Nanobody substitutions against the PX domain of sorting nexin-17

Target, the PX domain of rat sorting nexin-17: MHFSIPETESRSGDSGGSTYVAYNIHVNGVLHCRVRYSQLLGLHEQLRKEYGANVLPAFPPKKLFSLTPAEVEQRREQLEKYMQAVRQDPLLGSSETFNSFLRRAQQET

Starting nanobody (VHH): QLQLVESGGGLVQAGGSMRLSCAASRNIISYVMGWHRQAPGKQRELVAKIVGSSTTYADSVKGRFTISRDNTKNTVYLQMNSLKVEDTAVYYCAAEREDDDIEYWGQGTQVTVSS

Predicted structure:
Amino acid sequence: MHFSIPETESRSGDSGGSTYVAYNIHVNGVLHCRVRYSQLLGLHEQLRKEYGANVLPAFPPKKLFSLTPAEVEQRREQLEKYMQAVRQDPLLGSSETFNSFLRRAQQET
Amino acid sequence: QLQLVESGGGLVQAGGSMRLSCAASRNIISYVMGWHRQAPGKQRELVAKIVGSSTTYADSVKGRFTISRDNTKNTVYLQMNSLKVEDTAVYYCAAEREDDDIEYWGQGTQVTVSS
């Protein structure tokens, strides 16, 4: 199972006055789900709580207010590496926390 | 959903002052609030933001502009002093919560500074 985040999208909320960046997660080259940075941060914080900070891959830092296109690309790359490292870890990749996150994200996409 | 409505824009002479207001449809205490502007043919740029009581300004407006907020009125202000022709732009109110990545934007208000 190979995870990638080949692209991001700027998406509108229902009100037309809201926007967010979606990170498109692919599994074996097929789109699996679209998630926001905050959803992945939530996954990271839960895994850190359950397994301790020392076993977690690096997670890109939070930045309030709009990222530049270059900053979005840097974050996309860092989130891709994070997801790949979590999936490859025998403990983290088999965890209910990681797998339930993927199921919920797919249902919400 | 959070709705933002800017007001207070218009025409002003260089050296003058103007105050913009941004009315929010919900409580804003948990939001980072900010002002952006976009001049014709240019990219939108951050002008000022307020996080709790902490304020941040673009270098081009430091000492001239002041962001403030009144959480009891769900309103954010931009006081603009010593206005210059290069301050001419559409000014947008923006909001983002620290616990999600959704940015909320107003429709903008035109500020025109004449020489």

The site on the target comprises a loop and strand from Ser15 to Tyr20, a patch formed by Arg36, Tyr37 and Ser38, and a loop from Lys62 to Ser66, with helical Pro69 nearby. The binder approaches mainly through CDR3. Residues are numbered sequentially along each chain, not by an antibody scheme. All structures and binding outcomes here are computational estimates, and none has been measured.

Round 1 tries E103H in CDR3. Binder Glu103 pairs its backbone with that of target Thr19 and hydrogen-bonds to target Ser66. On this prediction, E103H would make binding about the same. His103 keeps the pairing and rests against target Phe65 and Ser66, perhaps offsetting the lost glutamate bonds. The starting design remains the current lead.

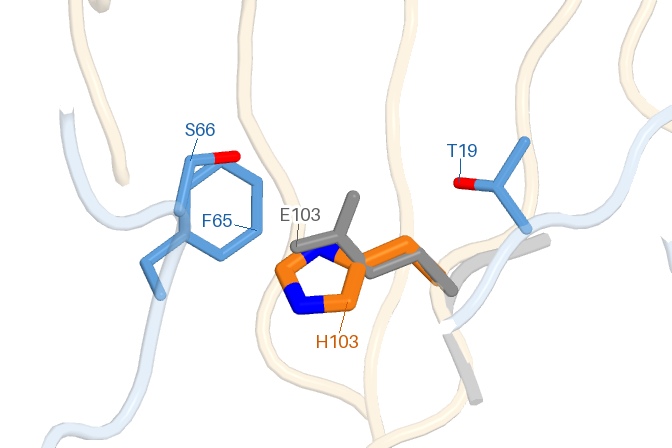
E103H, with the old side chain in gray, the new one in orange, and target Thr19, Phe65 and Ser66 in blue. Only one of the repeated predictions is pictured each time, with dashes for its possible hydrogen bonds; some don't hold up in repeat predictions, and the text doesn't count them.

Round 2 tries A95M in CDR3, where Ala95 only grazes target Phe65. The A95M variant is predicted to bind worse and is dropped. The complex cannot be placed reliably, so a lack of room for methionine is only a guess.

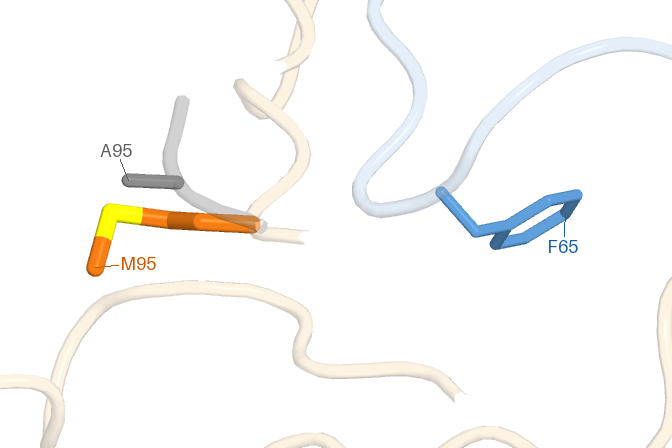
A95M beside target Phe65.

Round 3 tries V32L/E98Q. Val32 in CDR1 lies against target Leu64 and Phe65, while Glu98 in CDR3 touches Leu64 and hydrogen-bonds through its backbone to target Lys62. Relative to the current lead, the pair gives a poorer predicted binder and is set aside. No dependable pose emerges, and neither substitution can be singled out.

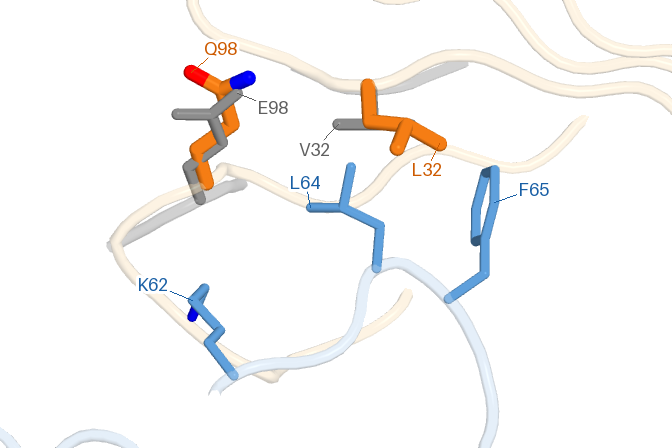
V32L/E98Q with target Lys62, Leu64 and Phe65.

Round 4 tries E103Y, again replacing the glutamate that bonds to target Thr19 and Ser66. Note on E103Y: it improves predicted affinity and becomes the current lead. Tyr103 retains the backbone pairing and lies against target Phe65, and binder Trp105 gains a hydrogen bond to Thr19. An uncharged side chain may suit this hydrophobic neighbor, although histidine also reaches Phe65 without benefit, so that contact alone is not the explanation.

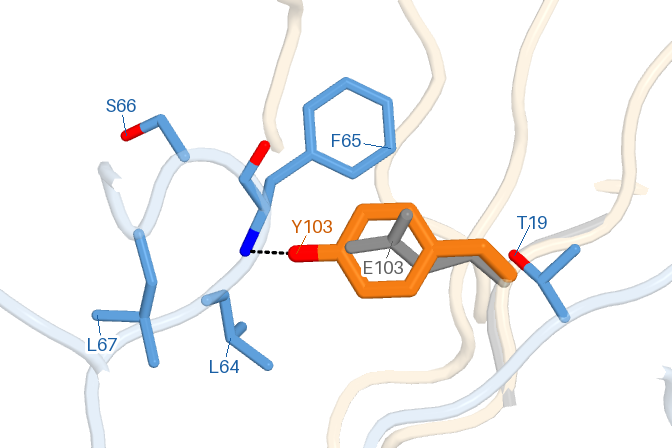
E103Y among target Thr19, Leu64, Phe65, Ser66 and Leu67.

Round 5 tries A94S/E98F/D100Q in CDR3. Ala94 contacts target Phe65, Glu98 meets target Lys62 and Leu64, and Asp100 brushes target Arg36 and Ser38. On this prediction, the combination would make binding far weaker, and it is discarded. The pose is uncertain. Added polarity beside Phe65 or lost charge near Arg36 could contribute, as could the bulky Phe98.

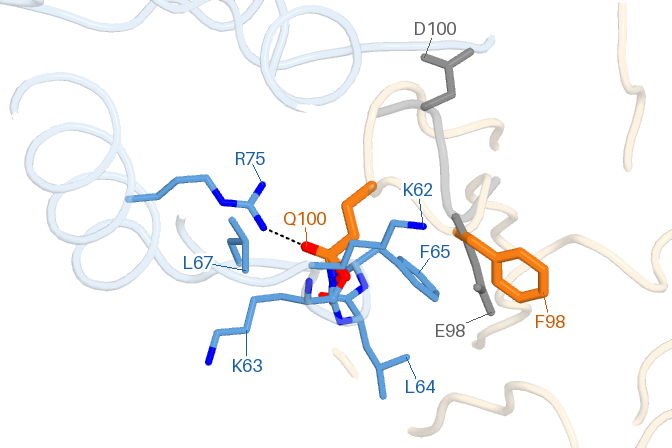
D100Q and E98F, with the old binder overlaid on the new pose, near target Lys62 to Phe65, Leu67 and Arg75.

Round 6 tries S30G/E98R. Ser30 in CDR1 has no consistent target contact, and Glu98 still meets target Lys62 and Leu64. This variant is expected to bind much as the current lead does and is not adopted. Arg98 keeps the backbone bond to Lys62 but gives up the Leu64 contact. Binder Lys49 gains a hydrogen bond to the Leu64 backbone while binder Asp101 loses one to target Ser38, possibly an even trade.

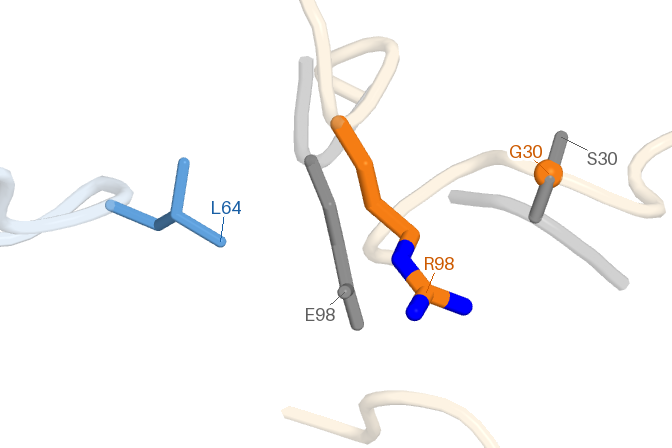
S30G/E98R with target Leu64.

Round 7 tries V51I/E96V/E98R. Val51 in CDR2 makes no steady contact, Glu96 in CDR3 touches target Phe65 and bonds to its backbone, and Glu98 meets target Lys62 and Leu64. Relative to the current lead, this is a better predicted binder, and all three substitutions carry forward. Val96 sits against Phe65, Ile51 remains unengaged, and Arg98 keeps the Lys62 bond. The bond from binder Lys49 to Leu64 reappears. Since Arg98 and that bond bring no net gain in round 6, a hydrophobic residue at 96 is a plausible cause, though it is not isolated.

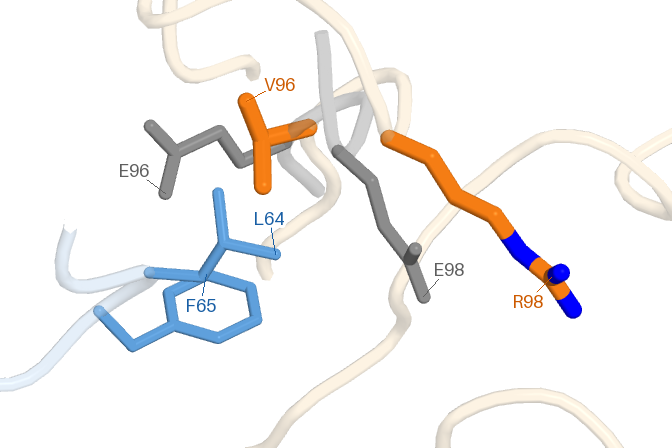
E96V and E98R beside target Leu64 and Phe65.

Round 8 tries R98P, at a residue that holds target Lys62 through its backbone. Note on R98P: it leaves predicted affinity essentially as is, and Arg98 stays. Pro98 makes the same bond, and binder His36 gains one to the backbone of target Phe65. The tolerance probably reflects a contact that needs no arginine side chain.

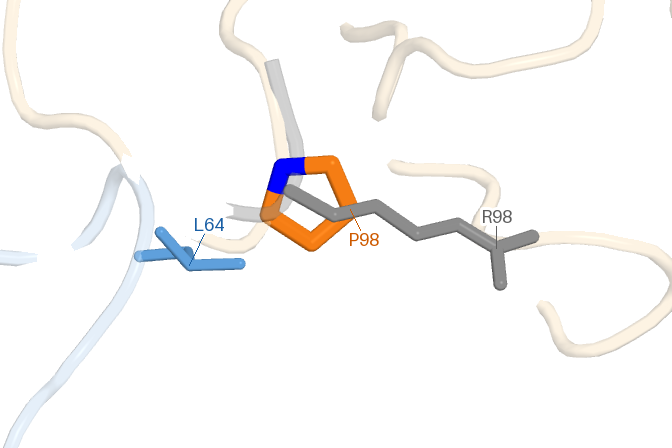
R98P near target Leu64.

Round 9 tries V32F/Y103H. Both old residues touch target Phe65, and Tyr103 also pairs with target Thr19. On this prediction, the substitutions would make binding weaker, so neither is kept. Phe32 reaches target Leu64 and Phe65, while His103 keeps the pairing but exchanges Phe65 for a bond to target Ser66. Binder His36 and Lys49 lose contacts with this loop, suggesting that the pair disturbs its seating.

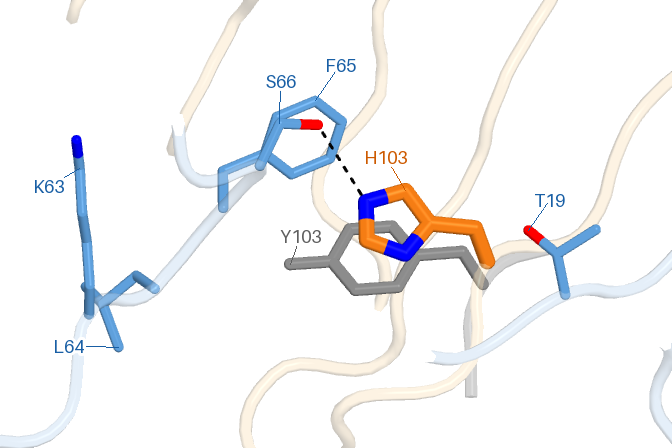
Y103H with target Thr19 and Lys63 to Ser66.

Round 10 tries Y103T, replacing the tyrosine that meets target Thr19 and Phe65. For the Y103T variant, modelled binding is about unchanged, and Tyr103 stays. Thr103 preserves the backbone pairing but loses Phe65, as do binder His36 and Val96. New contacts from binder Ile51 to Phe65 and binder Trp105 to target Ser18 may compensate. A ring at 103 appears dispensable here.

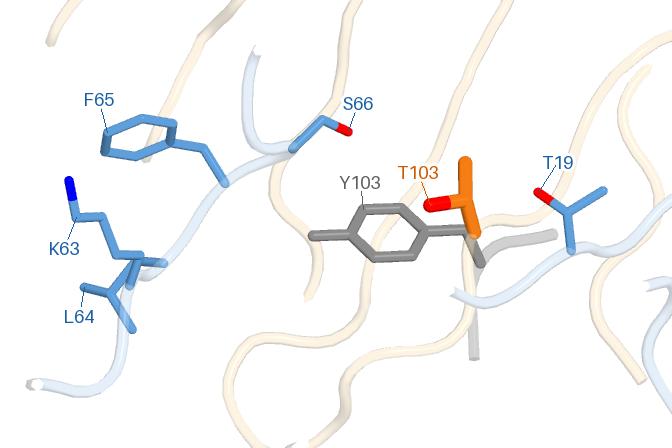
Y103T with target Thr19 and Lys63 to Ser66.

Round 11 tries V32W/D101T. Val32 touches target Phe65. Asp101 in CDR3 forms a salt bridge with target Arg36 and hydrogen-bonds to the backbone of target Tyr37 and Ser38, as well as the Ser38 side chain. Relative to the current lead, the result is a far poorer predicted binder and is dropped. With no trustworthy pose, both crowding by tryptophan and loss of the aspartate network remain possible reasons.

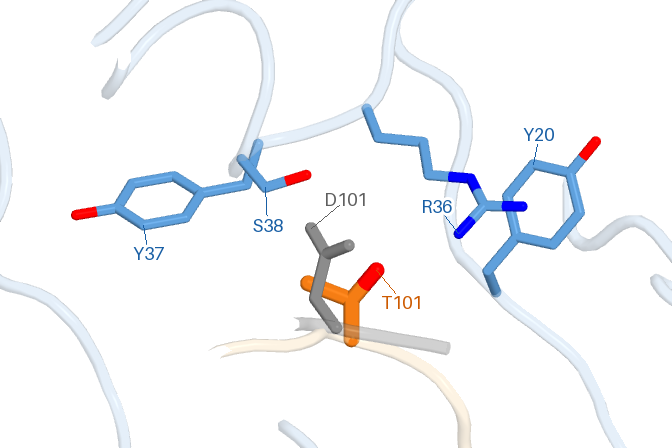
D101T with target Tyr20, Arg36, Tyr37 and Ser38.

Round 12 tries I29V/V32A in CDR1. Ile29 has no persistent target contact, and Val32 rests on target Phe65. Note on I29V/V32A: it greatly improves predicted affinity and becomes the current lead. Val29 stays unengaged and Ala32 only skims target Leu64 and Phe65, yet binder Ile51 and Val96 now both reach Leu64. A smaller residue at 32 may let the target loop settle against these neighbors, although Val29 could share the credit.

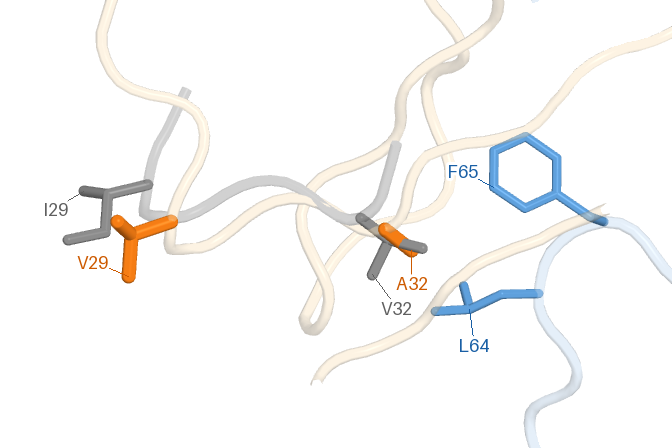
I29V/V32A with target Leu64 and Phe65.

Round 13 tries V96A/D99P in CDR3. Val96 contacts target Leu64 and Phe65, and Asp99 lightly touches target Lys62. On this prediction, the pair would make binding far weaker, and the current lead stands. The new contacts cannot be assigned reliably. Alanine may supply too little hydrophobic surface, or proline may distort CDR3.

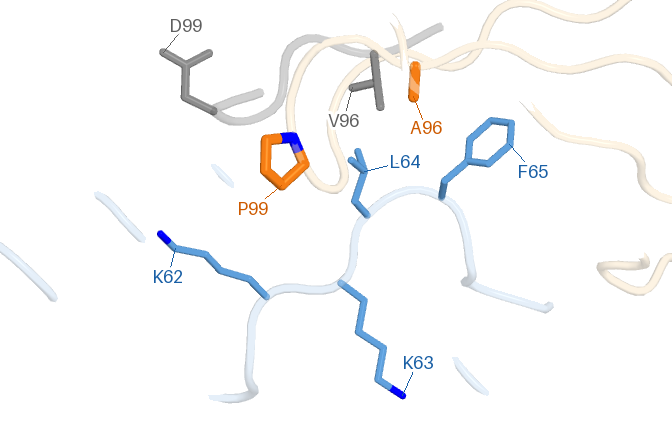
V96A/D99P beside target Lys62 to Phe65.

Round 14 tries M33L/R98P. Met33 in CDR1 grazes target Phe65, and Arg98 bonds through its backbone to target Lys62. The variant is predicted to bind worse and is not kept. Both contacts survive, so they do not explain the decline. Proline's neutrality in round 8 casts suspicion on Leu33, though that comparison involves an earlier lead.

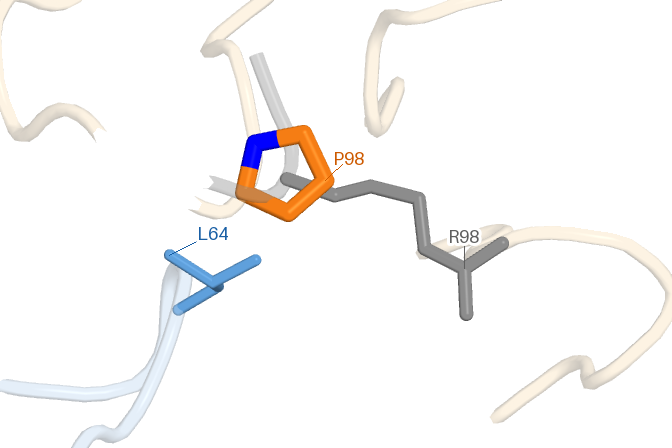
R98P alongside target Leu64.

Round 15 tries Y103E. Tyr103 now pairs with target Thr19, lies against target Phe65 and bonds to the Phe65 backbone. Relative to the current lead, this reversion makes a far poorer predicted binder, so tyrosine stays. Glu103 still meets Thr19 and Phe65 but bonds to the backbone of target Ser66 instead. Binder Leu46 loses its Phe65 contact, Lys49 its bond to target Leu64, and Trp105 its bond to Thr19. A carboxylate here plausibly unsettles the surrounding interface, consistent with round 4.

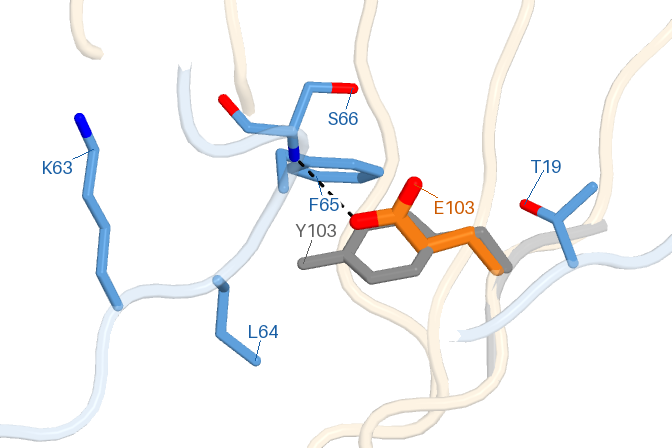
Y103E with target Thr19 and Lys63 to Ser66.

Round 16 tries Y104S at the end of CDR3, where Tyr104 leans on target Ser18. Note on Y104S: it weakens predicted affinity and is dropped. Ser104 makes only glancing contact with target Gly17 and Ser18. Serine is probably too small to cover this stretch, and contacts gained elsewhere do not make up the difference.

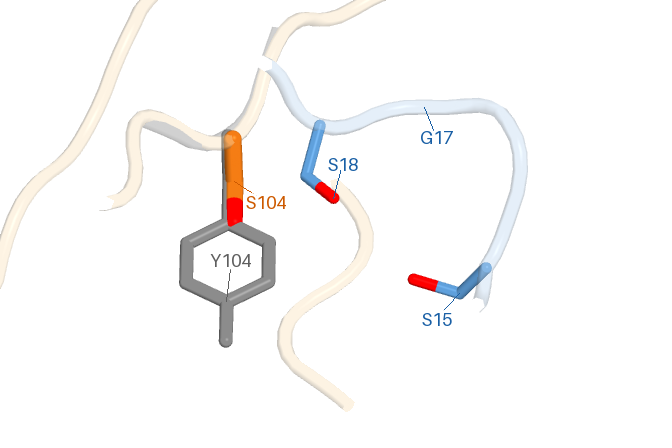
Y104S near target Ser15, Gly17 and Ser18.

Round 17 tries D100M. In the current lead, Asp100 forms a salt bridge with target Arg36. On this prediction, D100M would make binding far weaker, so aspartate stays. Met100 scarcely reaches target Arg36 and Ser38, and binder Ile51 and Val96 lose target Leu64. The charge pair likely helps position the binder across the wider site.

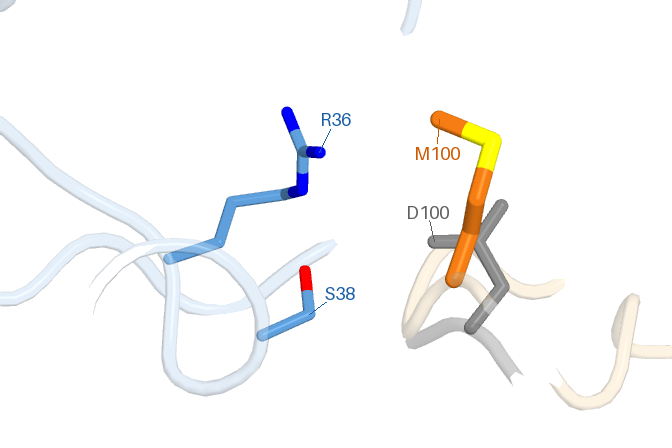
D100M with target Arg36 and Ser38.

Round 18 tries A95Y/Y103S. Ala95 brushes target Phe65, while Tyr103 engages both Phe65 and target Thr19. The variant is expected to bind far worse and is discarded. Tyr95 still hardly meets Phe65, and Ser103 keeps the pairing but trades Phe65 for a bond to target Ser66. The salt bridge from binder Asp100 to target Arg36 disappears. Given the results for A95M and Y103T, bulk at 95 is a reasonable suspect, but serine may contribute.

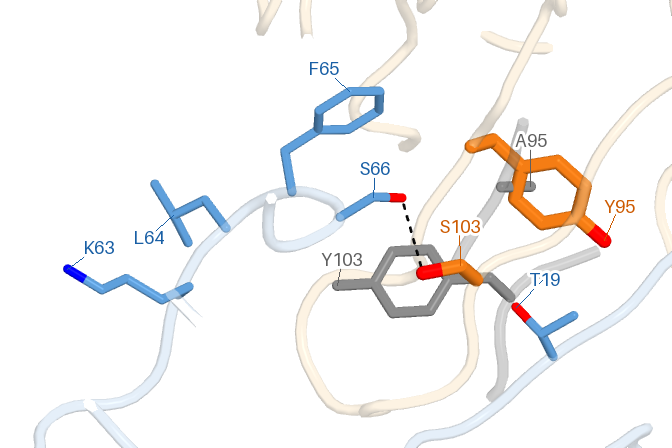
A95Y/Y103S with target Thr19 and Lys63 to Ser66.

The best design overall is the lead from round 12, carrying I29V/V32A/V51I/E96V/E98R/E103Y. It is predicted to bind far better than the start, and its interface is modelled with confidence.

Final sequence: QLQLVESGGGLVQAGGSMRLSCAASRNIVSYAMGWHRQAPGKQRELVAKIIGSSTTYADSVKGRFTISRDNTKNTVYLQMNSLKVEDTAVYYCAAVRRDDDIYYWGQGTQVTVSS

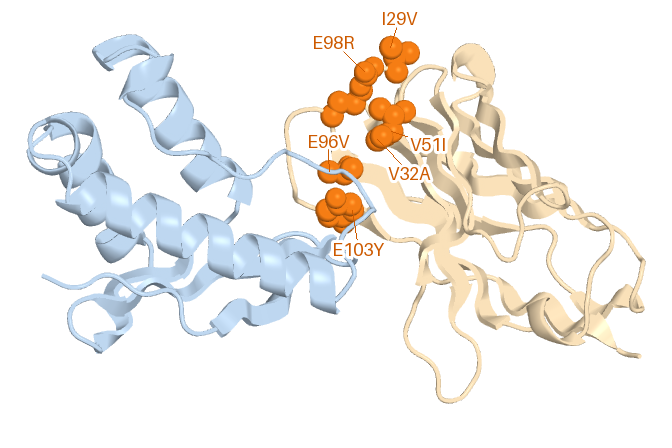
The whole final complex, with the target in pale blue, the binder in pale orange, and side chains that differ from the start as orange spheres.

The predictions favor a largely hydrophobic seat for target Leu64 and Phe65, formed by binder His36, Leu46, Ile51, Ala94, Val96 and Tyr103, with Lys49 hydrogen-bonding to the same loop. They also favor keeping binder positions 32 and 95 small. Every variant that enlarges either fares worse, although only A95M tests this alone.

At target Arg36, the favored partners are acidic. Binder Asp100 and Asp101 both form salt bridges, and Asp101 also ties into target Tyr37 and Ser38. The evidence is cleanest for Asp100.

Along target Gly17 to Thr19, the models favor backbone pairing by binder residues 103 and 105, with a large side chain such as tyrosine at 104. Position 103 takes tyrosine well and tolerates threonine in an earlier lead, while position 98 works through its backbone and allows some variety. The changes to avoid, on these predictions, are a negative charge at 103, added bulk at 32 or 95, trimming Tyr104 to serine, and removing the aspartates that face target Arg36.